# Antibody variants against a Flavobacteriales endonuclease

The target, a Flavobacteriales endonuclease (residues unprefixed): MATVYIIYSDSIDTFYIGSCISFEARIMEHNLCKYPHAFTRRAKDWKPFLKIDNLDLCLARKIERHLKNMKSRKYLQNLKKYPEISQRLIARYQAEVFR

The starting antibody Fv (chains H: and L:, each numbered sequentially): VH: EVQLVQSGAEVKKPGSSVKVSCKASGGTFRDYLISWVRQAPGQGLEWMGVIDPYDGMANYAQKFQGRVTITADESTSTAYMELSSLRSEDTAVYYCARTPPDTPPFDYWGQGTLVTVSS VL: NFMLTQPHSVSESPGKTVTISCTRSSGSIGDNDVQWYQQRPGSAPTTVIYEYSNRPSGVPDRFSGSIDSSSNSASLTISGLKTEDEADYYCQSGDAVDSDNVFGGGTKLTVL

Co-folded model of the target and the binder:
């Protein structure tokens, strides 16, 4: 089972999108600069913005790619404001598996 | 099988607008993101923006914010790019390209539409 | 808000190997997938490498991609050069949210 996550840093006013198995461990690792070459090393105040849990790994990768390809702060804010958007993304990309 | 067929070349005057179409066939239109990329004569590629036909959400490159509008019509499987307040430096070949959920990004490109802006 | 820098041109003889570099000006090359596109004169681009090192179906295995974190760059390597490989090559990458998709300036490959 996987999680697609969006984290946000107030200090650099920036979002980051990723996927993982353990969200709590992953955000702690970002804030401890465990990944010294990663984009997230630019801040130490990363906090959860939104997560989409209980995904198959293939589905999680599709959703992560979708969010990254949209490259829209407004889209991410809408995902948080309207939970049905993530529900539609899950349904959409699960349906593609059967094509 | 997959095709993106664009509208024909256009000649425009400065200050006017152009709307280029990109009709998709092969596959399910609402499953793919559509981007627009332009190329001025003898120059490189420049990304303009993207639309998700599924929900109509679009995002635009900073350079074009305020001048470009990208739309999609599911009933005709057609994406559109409209660029306003045209200048001579907007003379370019305009491409549409699609991005599937699986990969690769920009896996199929339209044939390109030459837009010439001259007085 | 970042640039991808490519050499303007490279040349090499048929049968030899060429490497085209793509250096990222800010942010990490390893954080945002890198694609490579081939464009022949008068044609739309086609994908030769995606997600750093993967080849789409139909692209010969003599095309390969790699990254180097220490130089903050990606590379397209073409071995066994053929005359049909003569084209312009573009790298492409993105950034975090609110970034544009960015193409490199392009590299003209000449096969002499």
């Amino acid at each position: 089972m996987a999680t697609v996550y969006i984290i946000y840093s107030d200090s650099i006013d920036t979002f980051y999108i990723g996927s993982c198995i353990s969200f709590e461990a992953r955000i702690m690792e970002h804030n401890l600069c465990k990944y010294p070459h990663a984009f997230t090393r630019r801040a130490k105040d990363w906090k959860p913005f939104l997560k989409i849990d209980n995904l198959d790994l293939c589905l999680a990768r599709k959703i992560e790619r979708h969010l990254k390809n949209m490259k829209s702060r407004k889209y991410l804010q809408n995902l948080k404001k309207y939970p049905e958007i993530s529900q539609r993304l899950i349904a959409r990309y699960q349906a593609e598996v059967f094509r | 099988e997959v095709q993106l067929v664009q509208s024909g070349a256009e000649v425009k005057k400065p200050g006017s607008s152009v709307k280029v179409s990109c009709k998709a066939s092969g596959g399910t239109f609402r499953d793919y993101l559509i981007s627009w990329v332009r190329q001025a004569p003898g120059q490189g590629l420049e990304w303009m923006g993207v639309i998700d036909p599924y929900d109509g959400m679009a995002n635009y490159a900073q350079k074009f914010q305020g001048r470009v509008t990208i739309t999609a019509d599911e009933s005709t499987s057609t994406a559109y790019m409209e660029l306003s307040s045209l200048r001579s430096e907007d003379t370019a070949v305009y491409y549409c390209a699609r991005t599937p959920p699986d990969t690769p990004p920009f896996d199929y490109w339209g044939q390109g539409t030459l837009v010439t802006v001259s007085s | 808000n970042f640039m991808l820098t490519q050499p303007h041109s490279v040349s090499e003889s048929p049968g030899k190997t060429v490497t085209i570099s793509c250096t990222r000006s800010s942010g990490s090359i390893g954080d945002n997938d890198v694609q490579w596109y081939q464009q022949r004169p008068g044609s739309a681009p086609t994908t030769v490498i995606y997600e750093y090192s993967n080849r789409p179906s139909g692209v010969p295995d003599r095309f390969s991609g790699s990254i180097d974190s220490s130089s903050n760059s990606a590379s397209l390597t073409i071995s066994g050069l053929k005359t049909e490989d003569e084209a312009d090559y573009y790298c492409q990458s993105g950034d975090a949210v609110d970034s544009d998709n960015v193409f490199g300036g392009g590299t003209k490959l000449t096969v002499l």

All structures and binding outcomes here are computed predictions, not measurements.

## L:A96T/L:N101G

How do two CDR-L3 replacements alter the interaction? L:A96 rests against the target's F39, while L:N101 grazes K71.

The predicted interaction is greatly diminished, and the starting sequence remains the working design. No reliable binding arrangement emerges. Branched threonine may crowd F39, or glycine may loosen the loop.

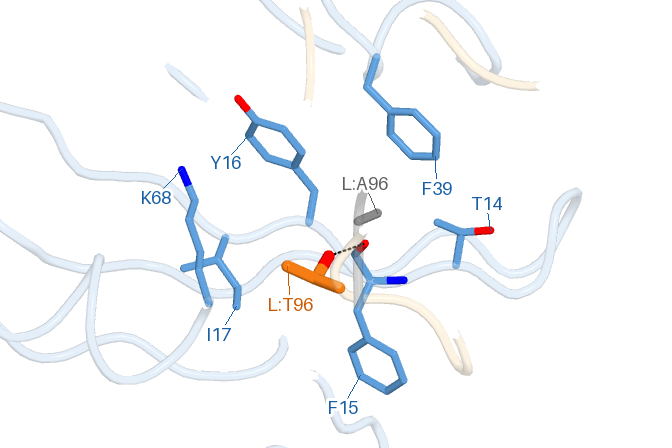
L:A96T near F39 and K68, with the old side chain gray, the new one orange and target residues blue. Here and below, any dashes link polar atoms that lie close in one sampled model; the description keeps to bonds found in a majority of the models.

## H:N59D

Does aspartate here improve, impair or maintain binding? In CDR-H2, H:N59 hydrogen-bonds to the backbone of M70 and K71 and touches S72.

It is predicted to impair binding severely, and the antibody cannot be placed with confidence. Asparagine's amide can donate hydrogen bonds to backbone carbonyls. Aspartate has a similar shape but lacks that donor, which probably explains the loss.

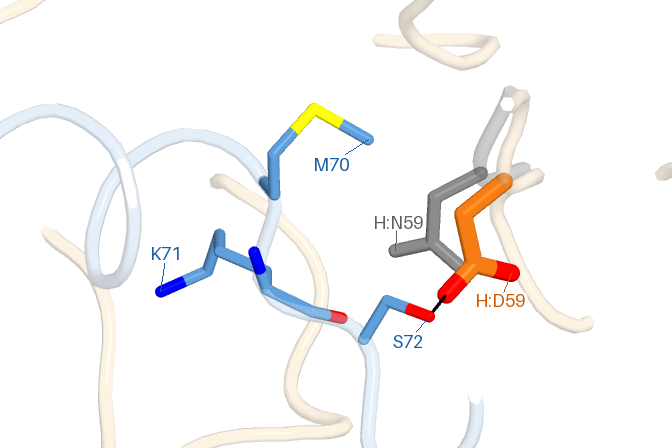
H:N59D beside M70, K71 and S72.

## H:M57F

Is phenylalanine positive, negative or null for affinity? It replaces H:M57, a CDR-H2 residue lying against Y75.

Positive, by prediction, and H:M57F joins the working design. The ring keeps the Y75 contact and adds M70, S72 and K74. A broad, rigid aromatic face probably covers this patch better than a slender methionine.

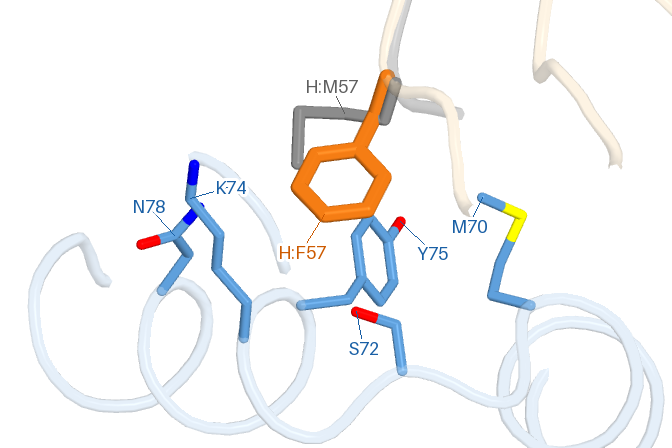
H:M57F among M70, S72, K74 and Y75.

## H:P101G/L:D33A

Does this pair push affinity up or down? H:P101 in CDR-H3 sits against K62 and Y93, while L:D33 in CDR-L1 has no consistent target contact.

Predicted affinity goes far down, with no dependable placement. Glycine removes proline's ring and its restraint on the backbone, a plausible cost, although the aspartate could matter indirectly.

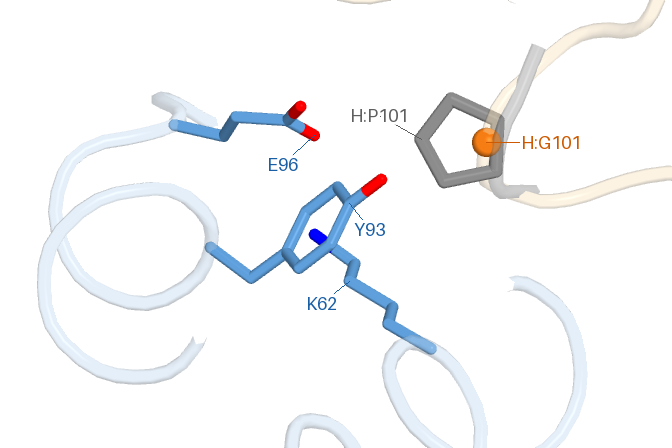
H:P101G overlaid on the earlier pose, near K62, Y93 and E96.

## L:G27K/L:N101S

Do these replacements make the antibody stick better? L:G27 in CDR-L1 only brushes R42, and L:N101 now rests against K71.

No, modelled binding is much worse, and the bound structure is uncertain. Lysine may be repelled by R42, while the shorter serine may give up contact with K71.

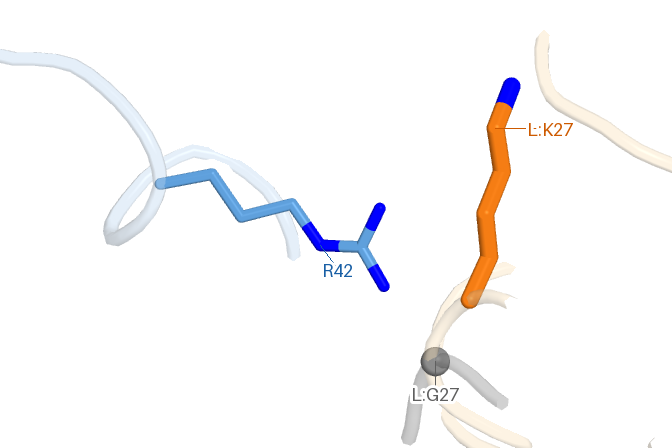
L:G27K beside R42.

## L:G27Q

How does glutamine alone alter the interaction? It replaces the same glycine at the edge of R42.

The predicted interaction is enhanced, and L:G27Q is carried forward. Glutamine lies against R42 and hydrogen-bonds to it, suggesting that a long, neutral polar side chain suits this arginine. Changes elsewhere may contribute: L:D31 gains salt bridges to R41 and R42, and H:Y54 reaches R88, though L:V97 loses contact with R73.

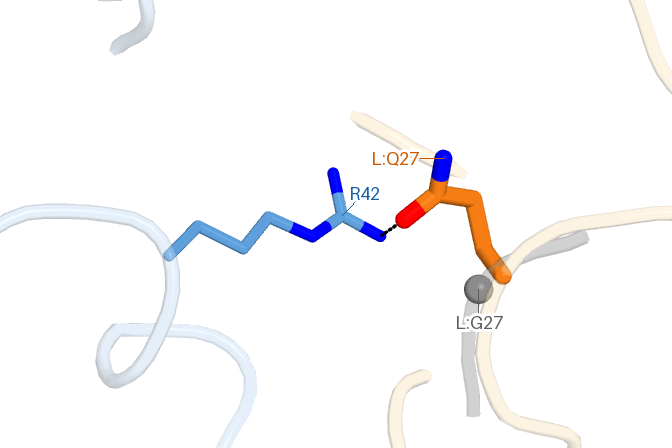
L:G27Q beside R42.

## H:F57Y/L:Q27I

Do tyrosine and isoleucine improve, impair or maintain binding? H:F57 covers M70, S72, K74 and Y75, and L:Q27 hydrogen-bonds to R42.

They are expected to impair it badly, and no trustworthy arrangement appears. Isoleucine cannot make glutamine's hydrogen bond, and tyrosine's hydroxyl may fit poorly. Either replacement could be responsible.

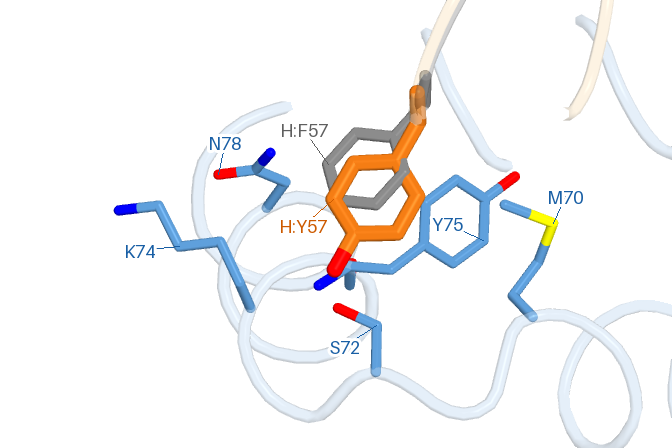
H:F57Y overlaid on the earlier pose, among M70, S72, K74 and Y75.

## H:F57K

Is lysine positive, negative or null for affinity? It replaces the ring that spans M70, S72, K74 and Y75.

Strongly negative in the prediction, with the antibody's position left unresolved. Losing the aromatic surface while bringing a positive charge toward K74 is a likely cause.

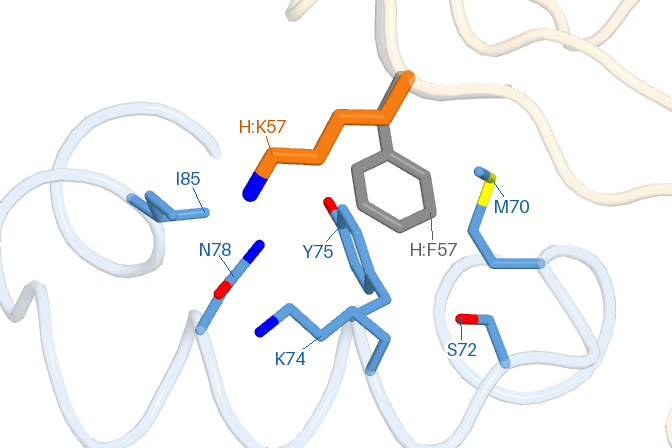
H:F57K overlaid on the earlier pose, near M70, K74 and Y75.

## H:D31T/L:D98G

Does removing two acidic side chains move affinity up or down? H:D31 in CDR-H1 forms a salt bridge with R99 but lies near the like-charged E96. L:D98 in CDR-L3 pairs with R73.

Computed affinity goes sharply down, without a reliable complex to inspect. Any relief near E96 is probably outweighed by losing one or both arginine partners.

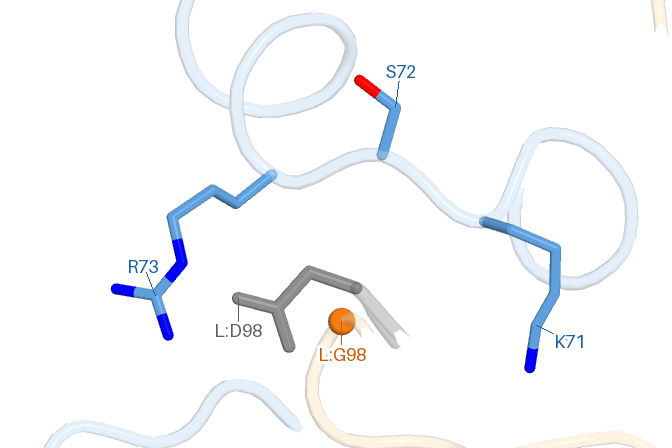
L:D98G overlaid on the earlier pose, beside K71, S72 and R73.

## H:N59A

Does alanine make the antibody hold on better? It removes the amide through which H:N59 bonds to the backbone of M70 and K71.

No, predicted binding is far worse. Alanine only skims M70 and S72. Elsewhere, H:T99 gains contact with N69, but H:Y54 leaves R88 and L:D31 loses its bridge to R42. Together with H:N59D, this points to the amide's hydrogen bonds as the feature that matters.

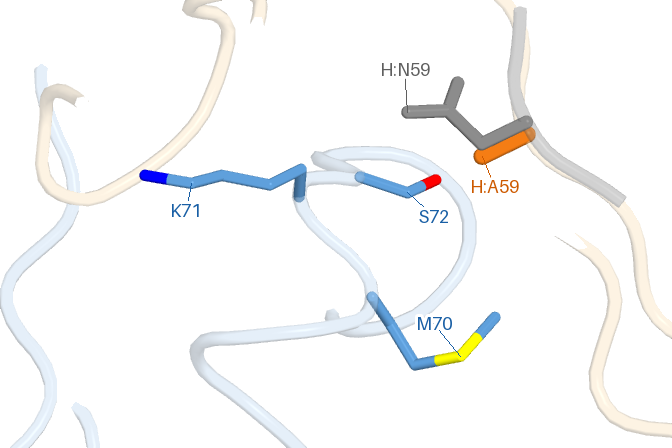
H:N59A beside M70, K71 and S72.

## H:Y54H/L:V97I

How does this pair change the interaction? H:Y54 in CDR-H2 leans on R88 and R92, while L:V97 in CDR-L3 nestles among the hydrophobic F15, I17 and L76.

The modelled interaction is greatly diminished, and the antibody docks differently. Histidine makes no lasting contact, and isoleucine ends up against R88. The smaller ring may serve the arginines poorly, or the extra carbon may overfill valine's site.

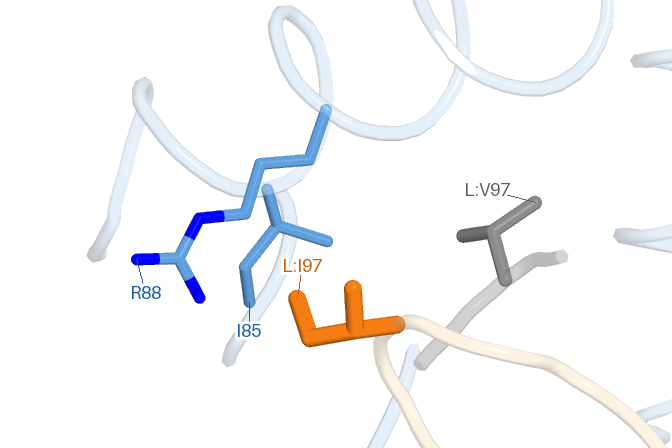
L:V97I near I85 and R88, with the old binder overlaid on the new pose.

## H:F57N

Does asparagine improve, impair or maintain binding? It puts a small polar group where H:F57 meets M70, S72, K74 and Y75.

It is predicted to impair binding heavily. Asparagine retains only Y75. The H:Y54 contact with R88, the H:P101 contact with K62 and the L:Q27 hydrogen bond also disappear. A large nonpolar side chain here seems to steady the wider interface.

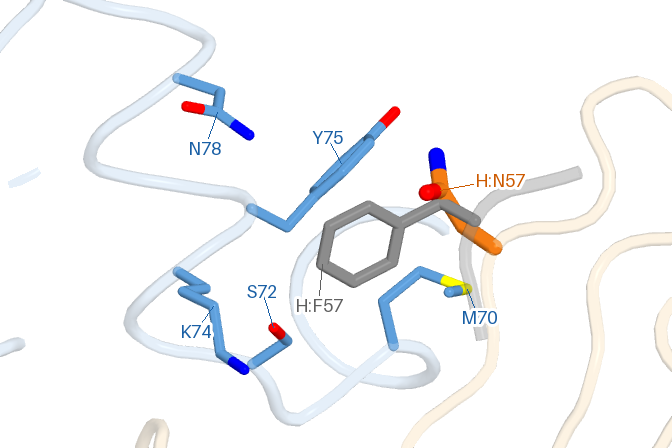
H:F57N among M70, S72, K74 and Y75.

## H:P100L/L:A96D

Is this pair positive, negative or null for affinity? H:P100 in CDR-H3 has no regular target partner, and L:A96 now lightly touches T14, F39 and K71.

Positive, as computed, and both replacements enter the working design. L:D96 lies against K68 in a salt bridge, while H:L100 just reaches N69. H:D31 gains a salt bridge and a backbone hydrogen bond to R92, and the L:G94 backbone bonds to K71. In exchange, H:V50 leaves M70, and L:Q27 loses its hydrogen bond and close contact with R42. Pairing with K68 is a plausible reason for the gain, but replacing proline may also help by letting CDR-H3 adjust.

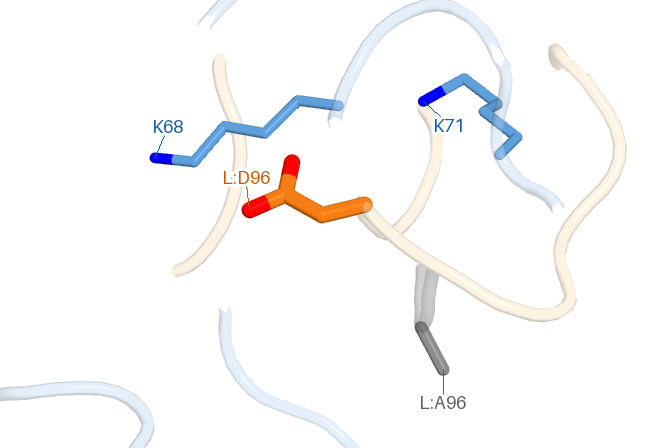
L:A96D near K68 and K71, with the old binder overlaid on the new pose.

## H:P101R

Does arginine push affinity up or down? It replaces the proline tucked against K62 and Y93.

Far down, the prediction says, and it offers no convincing placement. A long, positive side chain probably fits badly near K62 and R65, and the loop also loses proline's stiffness.

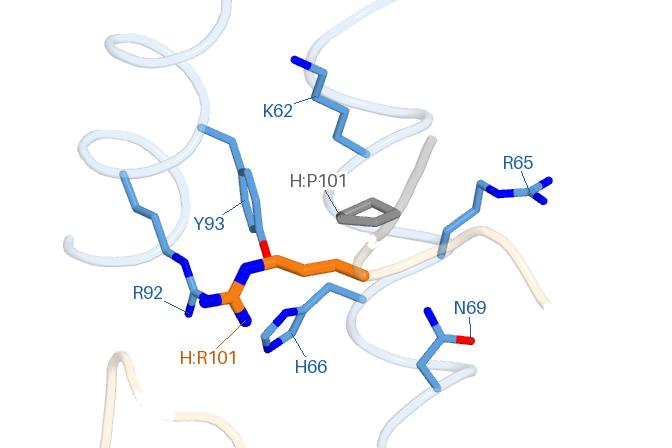
H:P101R overlaid on the earlier pose, near K62, R65 and Y93.

## H:T99R/L:D96E

Do these longer side chains make the antibody stick better? H:T99 in CDR-H3 grazes N69, and L:D96 forms its salt bridge with K68.

No, expected binding is much worse, and the docking is uncertain. Arginine adds bulk and positive charge against an already basic surface. Glutamate keeps the negative charge but may hold it in a less useful place. Their effects cannot be separated here.

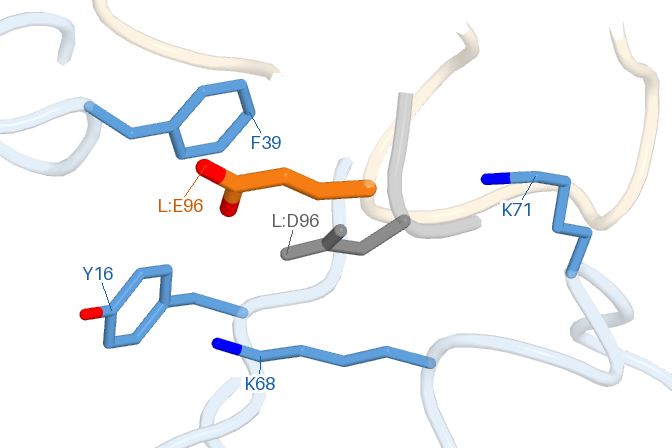
L:D96E overlaid on the earlier pose, near F39, K68 and K71.

## H:D52L

How does leucine alter the interaction? H:D52 in CDR-H2 touches M70 and makes a salt bridge with R92.

The predicted interaction is sharply diminished. Leucine rests on H66 and M70, H:D31 settles against R92, and L:D98 gains a hydrogen bond to the R73 backbone. These additions apparently cannot make up for the lost charge pair.

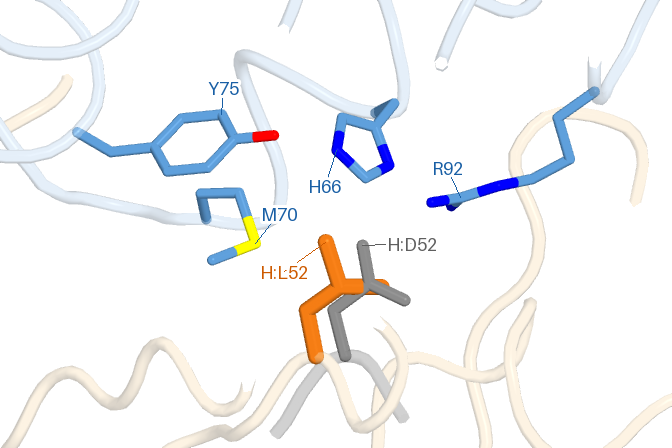
H:D52L among H66, M70, Y75 and R92.

## H:P101G/L:Q27G

Do two glycines improve, impair or maintain binding? H:P101 contacts K62 and Y93, while L:Q27 by now only brushes R42.

They are predicted to impair it greatly, so the working design stands. H:G101 makes a backbone hydrogen bond to R65 but gives up proline's contacts, and L:G27 has no stable partner. L:V97 gains S72, while the L:D96 bridge to K68 and the L:G94 bond to K71 vanish. Every variant lacking this proline fares poorly, making its loss the likelier cause, though losing glutamine may contribute.

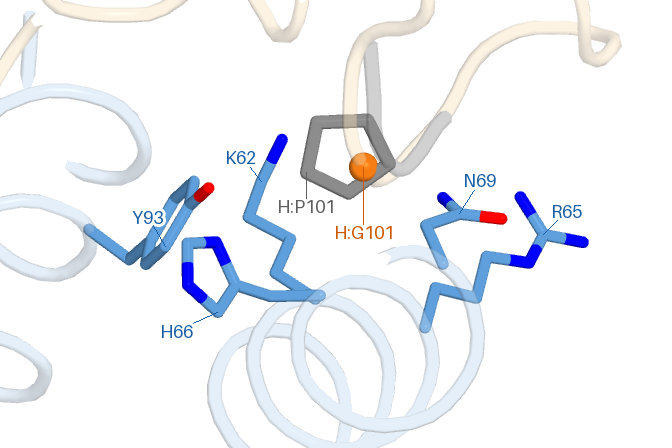
H:P101G near K62, R65 and Y93.

## The final design

The best design carries H:M57F/H:P100L/L:G27Q/L:A96D. It is predicted to bind far better than the start, and its interface is modelled with confidence.

Its sequence: VH: EVQLVQSGAEVKKPGSSVKVSCKASGGTFRDYLISWVRQAPGQGLEWMGVIDPYDGFANYAQKFQGRVTITADESTSTAYMELSSLRSEDTAVYYCARTLPDTPPFDYWGQGTLVTVSS VL: NFMLTQPHSVSESPGKTVTISCTRSSQSIGDNDVQWYQQRPGSAPTTVIYEYSNRPSGVPDRFSGSIDSSSNSASLTISGLKTEDEADYYCQSGDDVDSDNVFGGGTKLTVL

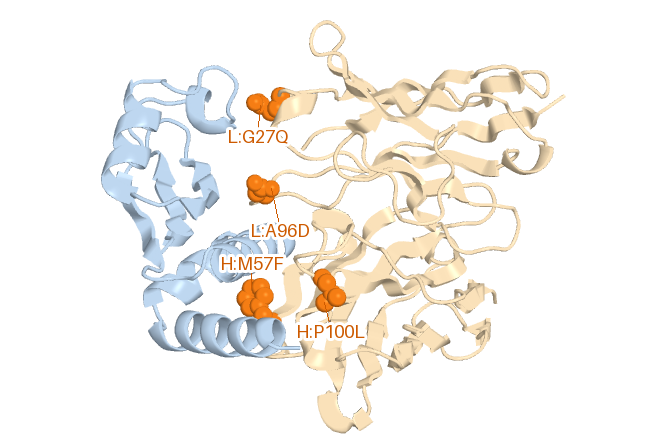
The final complex, with the target pale blue, the binder pale orange and side chains that differ from the start as orange spheres.

## What this target wants

The site is rich in lysine and arginine, and the predictions favor answering them with acidic side chains. The clearest case is H:D52 with R92. L:D96 with K68, L:D98 with R73, and H:D31 with R92 and R99 fit the pattern, though their evidence comes from paired replacements. L:D31 and L:E51 add untested bridges to R41 and R65.

Around M70 to Y75, the predictions favor phenylalanine at H:57 for broad nonpolar contact and asparagine at H:59 for hydrogen bonds to the target's backbone. They also favor proline at H:101, against K62 and Y93, and glutamine at L:27, although its bond to R42 does not persist. More tentatively, they support keeping H:Y54 against R92 and L:V97 among F15, I17 and L76.

The predictions argue against adding positive charge, trading a salt bridge for hydrophobic contact, or cutting contacting loop residues down to glycine. Even a replacement of nearly identical shape, such as H:N59D, can carry a large predicted cost when its hydrogen-bonding chemistry differs.